# Swaps in a nanobody against UPF0102 protein AVO41_02975

The target is UPF0102 protein AVO41_02975 from Piscirickettsiaceae: MGWFSQRTGQHKERQAARWLKQQGVHIITRNYRCKGGEIDLIGQTQDKILVFFEVKHRQTSDQGHPAEALTPQKQQRLLHAAQRFVQQHPKYQCDPMRFDLLTFLGEQTTPDWWPAAFGGW

The starting binder is a nanobody, numbered sequentially along its chain: QVQLQESGGGLVQPGGSLRLSCAASGSISSYDAVGWYRQAPGKQREPVAISPTRDITNYAEPVKGRFTISRDNAQNKVYLQMNSLKPEDTAVYYCWLLGSRRFEESWGQGTQVTVSS

Predicted structure:
Amino acid sequence: MGWFSQRTGQHKERQAARWLKQQGVHIITRNYRCKGGEIDLIGQTQDKILVFFEVKHRQTSDQGHPAEALTPQKQQRLLHAAQRFVQQHPKYQCDPMRFDLLTFLGEQTTPDWWPAAFGGW
Amino acid sequence: QVQLQESGGGLVQPGGSLRLSCAASGSISSYDAVGWYRQAPGKQREPVAISPTRDITNYAEPVKGRFTISRDNAQNKVYLQMNSLKPEDTAVYYCWLLGSRRFEESWGQGTQVTVSS
């Protein structure tokens, strides 16, 4: 049960990365980890927006608010990891940052893309 | 910063339709992402219809098939066509633009939509 859902999450992150490439996003890294945080996908748009993606898979549509699935603690860890990434990669330090959510519902093979779902708070 | 003003809200019966309009004080052609959010009393603001690129549109599940977002760059307007309205759609609706060169959100002041008999 738990180990299957961990493997399922990695599959959806790979699907999301492939789909984002088809949308013109340059994928910089996947599964970025630092002390105190992690980010599922990091990419850059054609307009040089540095985007930190969270990938979520939902079994059913029981919520209307995509960002409600992220706890304040998770959001803080995302922000921390994003700041660390930019600190370690100076070529992005002048690029605007954005936090986007990608959601898969049920058996969907393409995600819904919700730009600026966090980080505008 | 572009200023946004929504219009077209009001009172409508269940099953009815409304078209919301969002007028921008300047050019919207430089904004790649446009959308509509809503906030019902006692709830958090939630996305309703988001167009993250000109070719892609996402709708919240409760409104899929009933609502349609569109934009008119020449007139600097964003629209939300709302059909088959339900009491659950009652909320303040906000227009939203996201700038492509900088992380720059623009929000309207909101327009009330009330669906009741």

All structures and binding outcomes here are computed, and none has been measured.

## I56V

Q: How does I56V alter the binder's interaction with the target?

A: The predicted interaction is diminished. In the starting design, our baseline, I56 of CDR2 rests against target W19 and Q23. Valine is one carbon shorter and may not reach them as well, although the variant yields no reliable pose to confirm this.

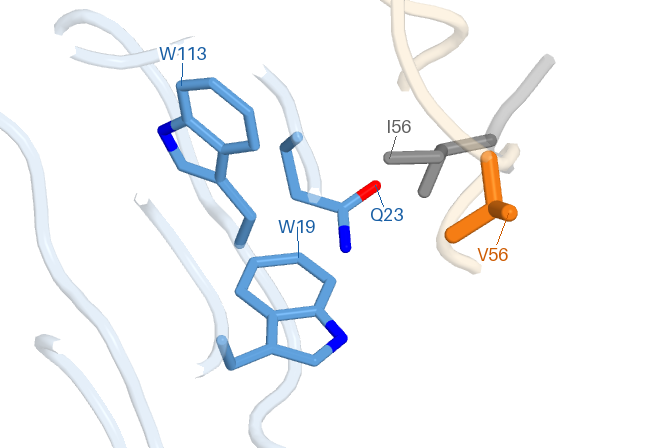
I56V laid onto the baseline pose, with the old side chain gray, the new one orange, and target W19, Q23 and W113 blue. Only one of the repeated predictions is pictured each time, with dashes for its possible hydrogen bonds; a bond that most other predictions lack is treated as absent in the text.

## Y31F/N58T/R101I

Q: Does Y31F/N58T/R101I retain less affinity than the baseline?

A: Yes, it is predicted to retain less. Binder Y31 (CDR1) and R101 (CDR3) have no consistent partners, whereas N58 (CDR2) lies along target D112, W113 and W114 and hydrogen-bonds to the W113 backbone. That makes N58T the likeliest cause, though this variant cannot separate the swaps.

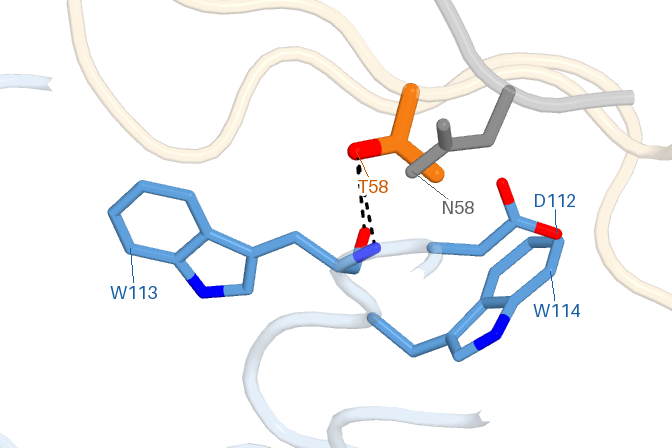
N58T beside target D112, W113 and W114.

## T53Q/R102Y/F103S

Q: Is T53Q/R102Y/F103S something I'd regret ordering?

A: No, it improves predicted binding and becomes the baseline. In CDR2, T53 only grazes target W113, while the longer Q53 settles against it and hydrogen-bonds to the backbone of target Q23. In CDR3, Y102 brushes target P96 as arginine did, and S103 keeps target R98 but loses A116. The glutamine's reach plausibly helps, but its share is not isolated.

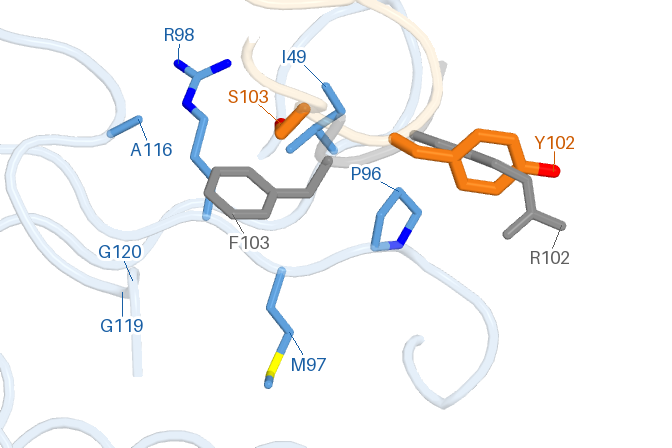
F103S and R102Y near target P96, R98 and A116.

## P52T/L98N

Q: In which direction does P52T/L98N push binding?

A: Sharply downward, in the prediction. Binder P52 (CDR2) sits against target W113 and P115, and binder L98 (CDR3) against target R98, P115 and A116. Both swaps put polar groups into largely nonpolar packing, so either could be responsible.

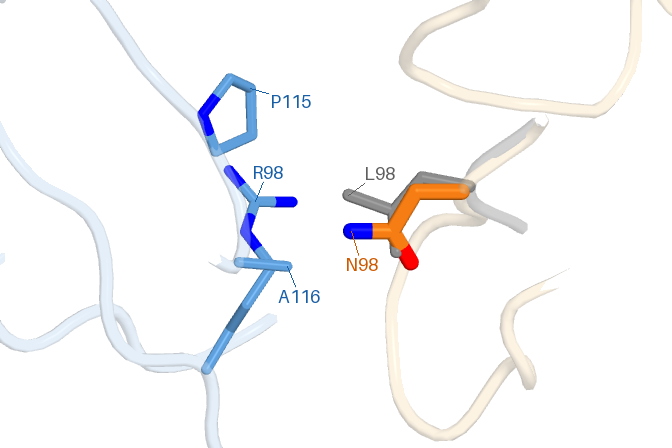
L98N laid onto the baseline pose, with target R98, P115 and A116.

## P52R/Q53A

Q: Is it true that P52R/Q53A would leave binding unaffected?

A: No, modelled binding drops steeply. A long, charged arginine replaces the compact proline next to target W113 and P115, and alanine cannot make the side-chain hydrogen bond from binder Q53 to target Q23. Crowding and the missing bond are both reasonable suspects.

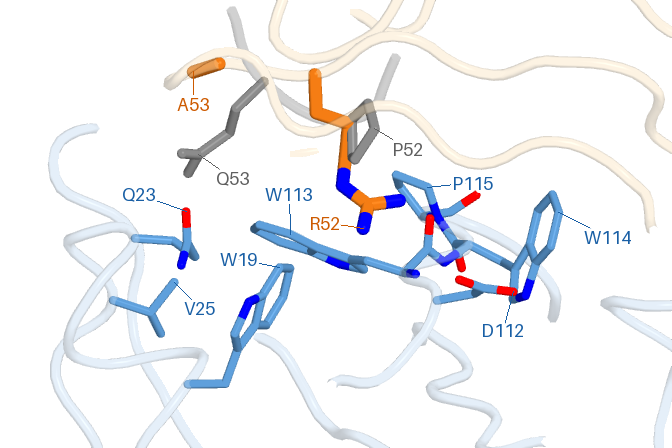
P52R/Q53A laid onto the baseline pose, near target Q23, W113 and P115.

## D32S/A33W/Y102R

Q: What does D32S/A33W/Y102R do to the interaction?

A: It greatly diminishes the computed interaction. In CDR1, serine gives up the salt bridge from D32 to target R98, while tryptophan may be too bulky where A33 meets target P115. Binder Y102 has only a glancing contact with target P96 to lose. Without a dependable pose, the cause stays open.

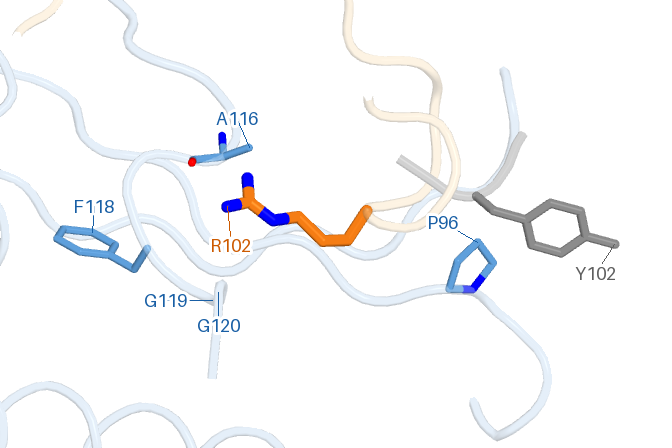
Y102R laid onto the baseline pose, near target P96, A116 and F118.

## D32T/Y102H

Q: Does D32T/Y102H hold less affinity than the baseline?

A: No, predicted affinity is about the same, and the baseline stays. Binder D32 forms a salt bridge with target R98 but lies near the negative target D47. Neutral T32 avoids that repulsion, hydrogen-bonds to target R98 and touches target I49, while binder H102 meets target A116.

Elsewhere, binder E46 bonds to the backbone of target G64, binder S100 and R101 reach target P96, and binder S103 leaves target R98. New contacts need not add up to a predicted gain.

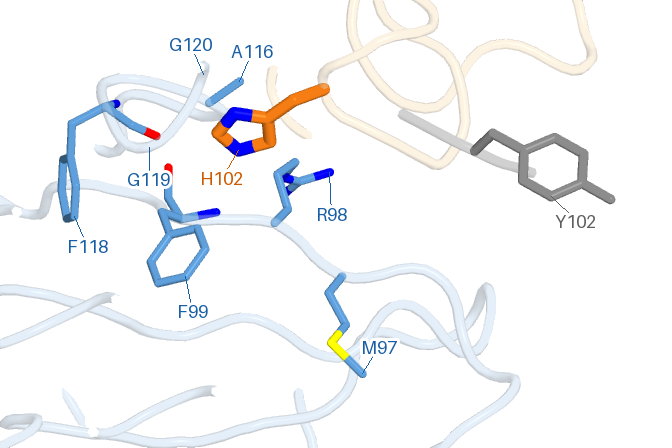
Y102H near target R98, A116 and F118, with the old binder laid onto the new pose.

## D32G/N58F

Q: Would I regret ordering D32G/N58F?

A: Probably, as predicted binding gets far worse. Phenylalanine cannot reproduce the hydrogen bond from binder N58 to the target W113 backbone. Glycine removes the salt bridge to target R98 and may loosen CDR1. Since D32T/Y102H does without that bridge, its loss alone seems an unlikely explanation.

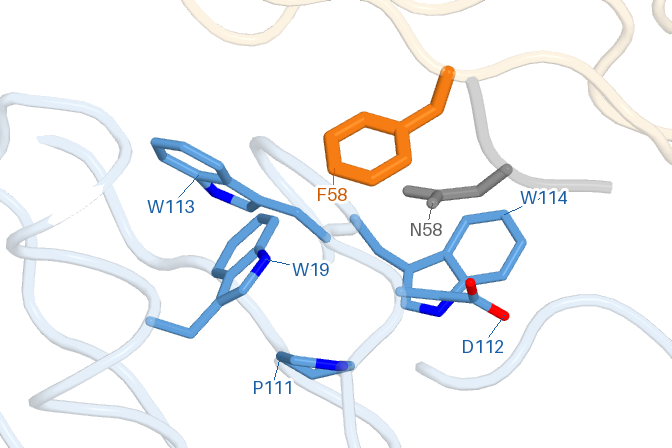
N58F beside target W19, D112, W113 and W114.

## I50L/I56V/S103N

Q: Which way does I50L/I56V/S103N move binding?

A: Far downward, by prediction. In CDR2, I50 lies against target W114 and P115, and I56 against target W19, Q23 and W113. Binder S103 touches target R98. I56V is unfavorable alone and probably contributes again, while leucine's different branching and the larger asparagine cannot be judged separately.

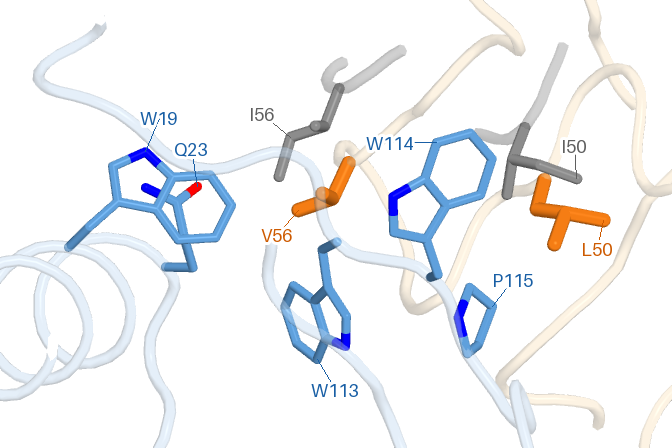
I56V and I50L with target W19, Q23, W113, W114 and P115.

## Y31F/L98F

Q: Is it true that Y31F/L98F would make no difference to binding?

A: No, predicted binding rises, and this variant becomes the baseline. Binder F98 keeps target R98 and A116 but releases P115, and binder F31, like the tyrosine, has no regular partner.

The pose shifts. Binder W96 now meets target P115, binder P52 gains a backbone hydrogen bond to target R98, and binder D32 moves from the like-charged target D47 to target I49. Binder I56 and E61 lose target W19 and S61, respectively. The larger ring at binder position 98 may drive this reseating, though the swaps are only tested together here.

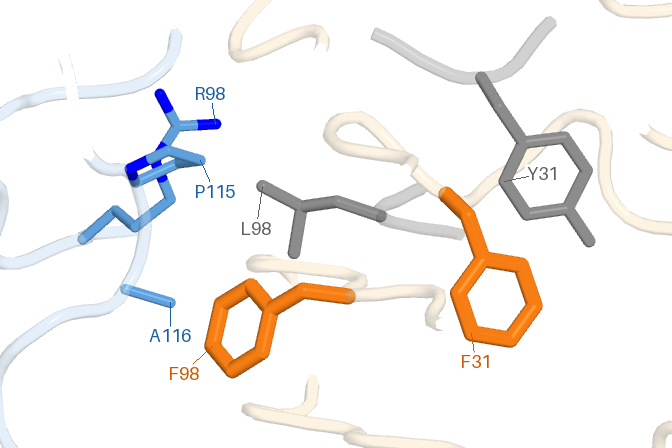
L98F and Y31F, with target R98, P115 and A116.

## I50T/N58S/S100G

Q: How does I50T/N58S/S100G alter the interaction?

A: The modelled interaction is much diminished. Threonine offers target W114 and P115 less nonpolar surface than binder I50, and serine may be too short to bond to the target W113 backbone as binder N58 does. In CDR3, glycine removes the S100 side chain beside target I49. Any of these could matter.

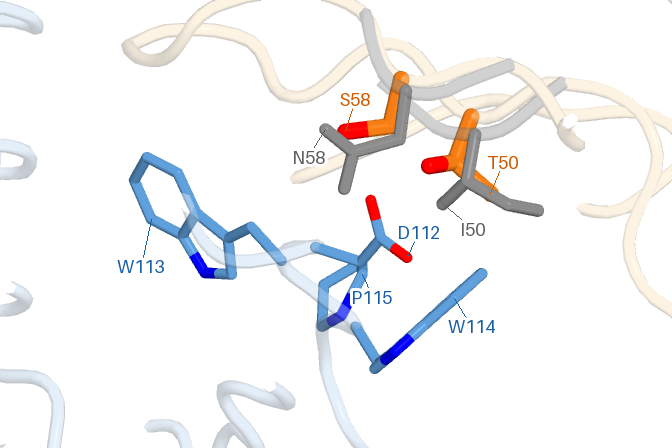
N58S and I50T laid onto the baseline pose, along target D112 to P115.

## I50T/P52S/W96Y

Q: Does I50T/P52S/W96Y retain less affinity than the baseline?

A: Yes, it is expected to retain far less. Binder I50, P52 and W96 (CDR3) all touch target P115, and also reach target W114, W113 and A116, respectively. Each replacement is smaller and more polar, which suggests that the hydrophobic enclosure around the target proline is lost.

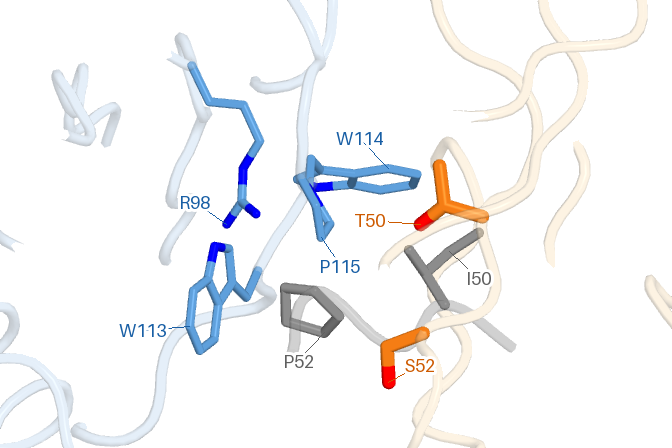
I50T and P52S with target R98, W113, W114 and P115.

## P52Q/R54K

Q: Binding-wise, would I regret ordering P52Q/R54K?

A: Probably, since computed binding is much worse. Flexible, polar glutamine replaces the proline ring against target W113 and P115. Binder R54 (CDR2) forms a salt bridge with target D47, and lysine keeps the charge but alters its geometry. Every variant lacking binder P52 fares badly, though always with other swaps present.

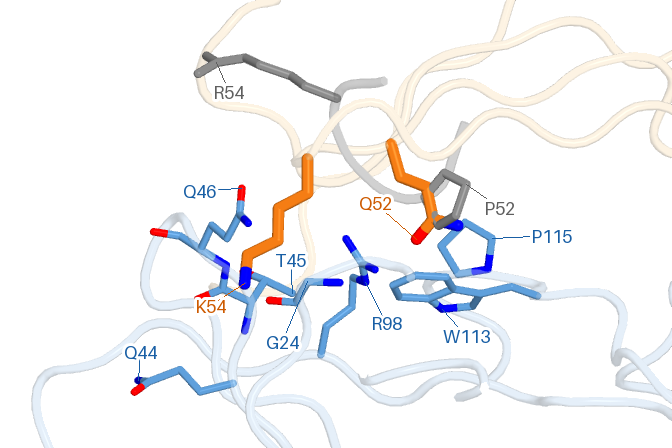
P52Q/R54K laid onto the baseline pose, near target Q46, R98, W113 and P115.

## N58T

Q: In which direction does N58T alone push binding?

A: Predicted binding goes steeply downward. Binder N58 contacts target D112 and W113 and hydrogen-bonds to the latter's backbone. Threonine is polar too, but it is shorter and branched, and probably cannot stand in for the amide. This isolates the position and fits the earlier variants carrying threonine, phenylalanine or serine there.

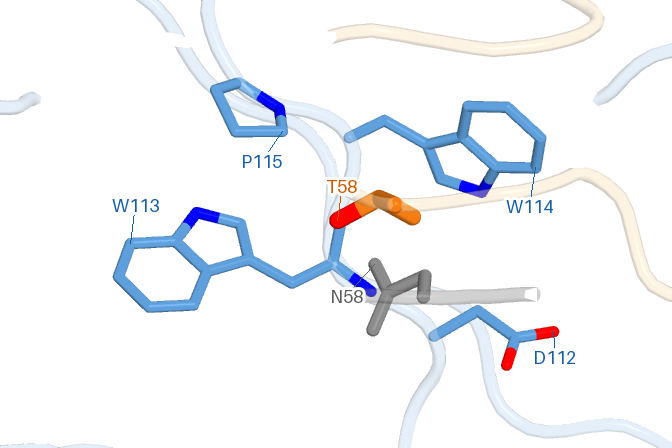
N58T beside target D112, W113, W114 and P115.

## I56K

Q: Is it true that I56K would leave binding unaffected?

A: No, modelled binding falls a long way. In this baseline, binder I56 nestles against target Q23 and W113. Lysine trades a branched hydrocarbon for a flexible chain with a charged tip, which presumably suits this partly aromatic surface poorly.

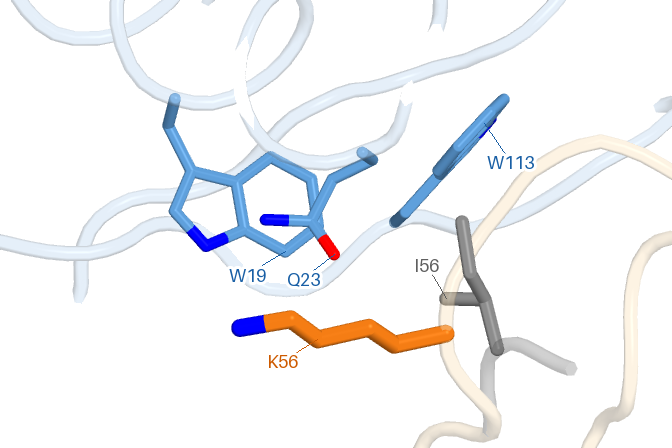
I56K laid onto the baseline pose, with target W19, Q23 and W113.

## S103G

Q: How does S103G change the interaction?

A: The predicted interaction is enhanced, and the swap joins the baseline. Binder S103 has no lasting contact by now, and G103 only skims target P96, so local contacts do not explain the gain.

The pose shifts, however. In CDR1, S29 hydrogen-bonds to target D47 and F31 leans on target Q46 and D47. Binder D32 loses target I49 and its salt bridge to target R98, and binder P52 loses its backbone bond to that arginine. Glycine's flexibility in CDR3 may permit this rearrangement.

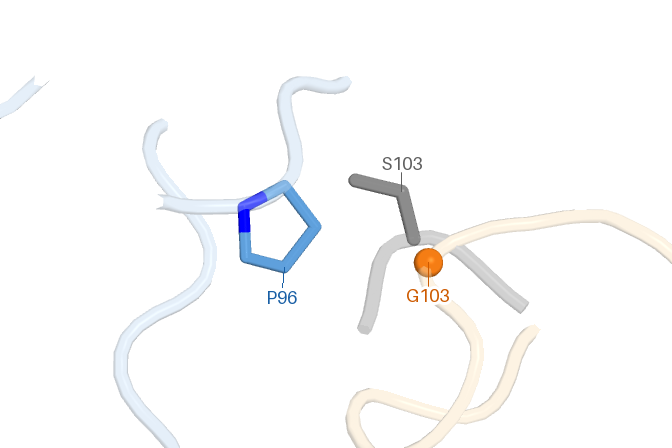
S103G near target P96, with the old binder laid onto the new pose.

## D32P/I56L

Q: Does D32P/I56L keep less affinity than the baseline?

A: Yes, its predicted affinity is far lower. Proline removes the repulsion between binder D32 and target D47, but may distort CDR1. Leucine matches binder I56 in size but branches differently, and may fit target W19, Q23 and W113 less well. No trustworthy pose emerges to decide between them.

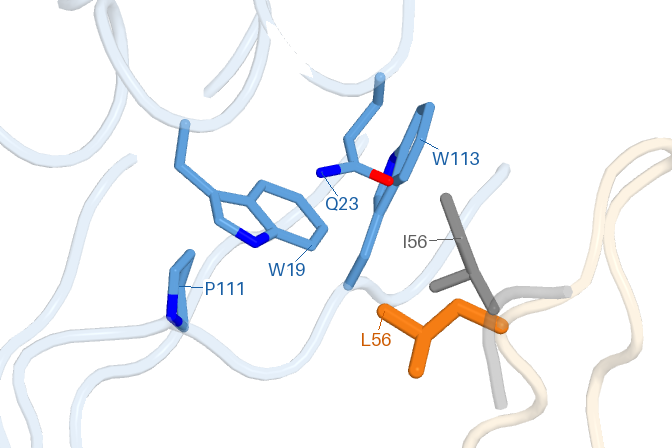
I56L beside target W19, Q23, P111 and W113.

## Y31F/T53Q/L98F/R102Y/F103G

These accumulated swaps give the best design overall, with a confidently modelled interface and far better predicted binding than the start.

Its sequence is: QVQLQESGGGLVQPGGSLRLSCAASGSISSFDAVGWYRQAPGKQREPVAISPQRDITNYAEPVKGRFTISRDNAQNKVYLQMNSLKPEDTAVYYCWLFGSRYGEESWGQGTQVTVSS

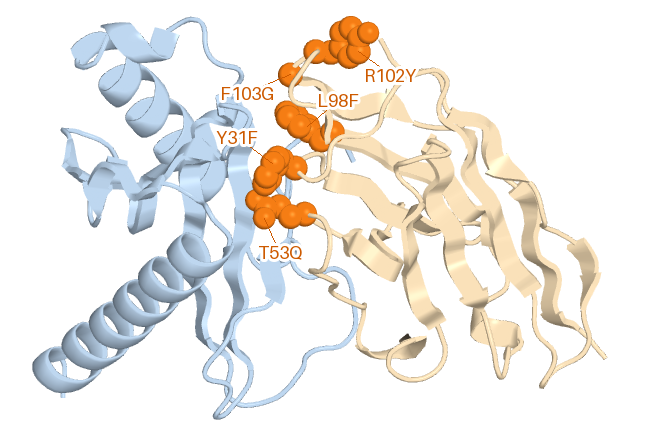
The final complex, with the target pale blue, the binder pale orange and side chains that differ from the start as orange spheres.

The predictions favor a binder whose CDR2 fits closely along target D112 to P115 and the neighboring W19 and Q23. Single swaps give the clearest support to binder N58, an amide that bonds to the target W113 backbone, and binder I56, a branched hydrophobe that neither valine nor lysine replaces. Combined swaps suggest keeping nonpolar I50 and P52, small A33 and aromatic W96 of the binder around target P115. Framework E46 and P47 meet target H65 but are untested.

The favored additions to the binder are Q53, which reaches the target Q23 backbone, and aromatic F98, which ends up against target I49 and R98, although each arrives with other swaps. Glycine at binder position 103 helps by itself, in a pose that brings CDR1 against target Q46 and D47. Binder positions 32 and 102 tolerate threonine and histidine together.

The predictions argue against shrinking the binder's central nonpolar side chains, making them polar or charged, or replacing its N58. Even a conservative swap in this part of CDR2 can lower predicted binding.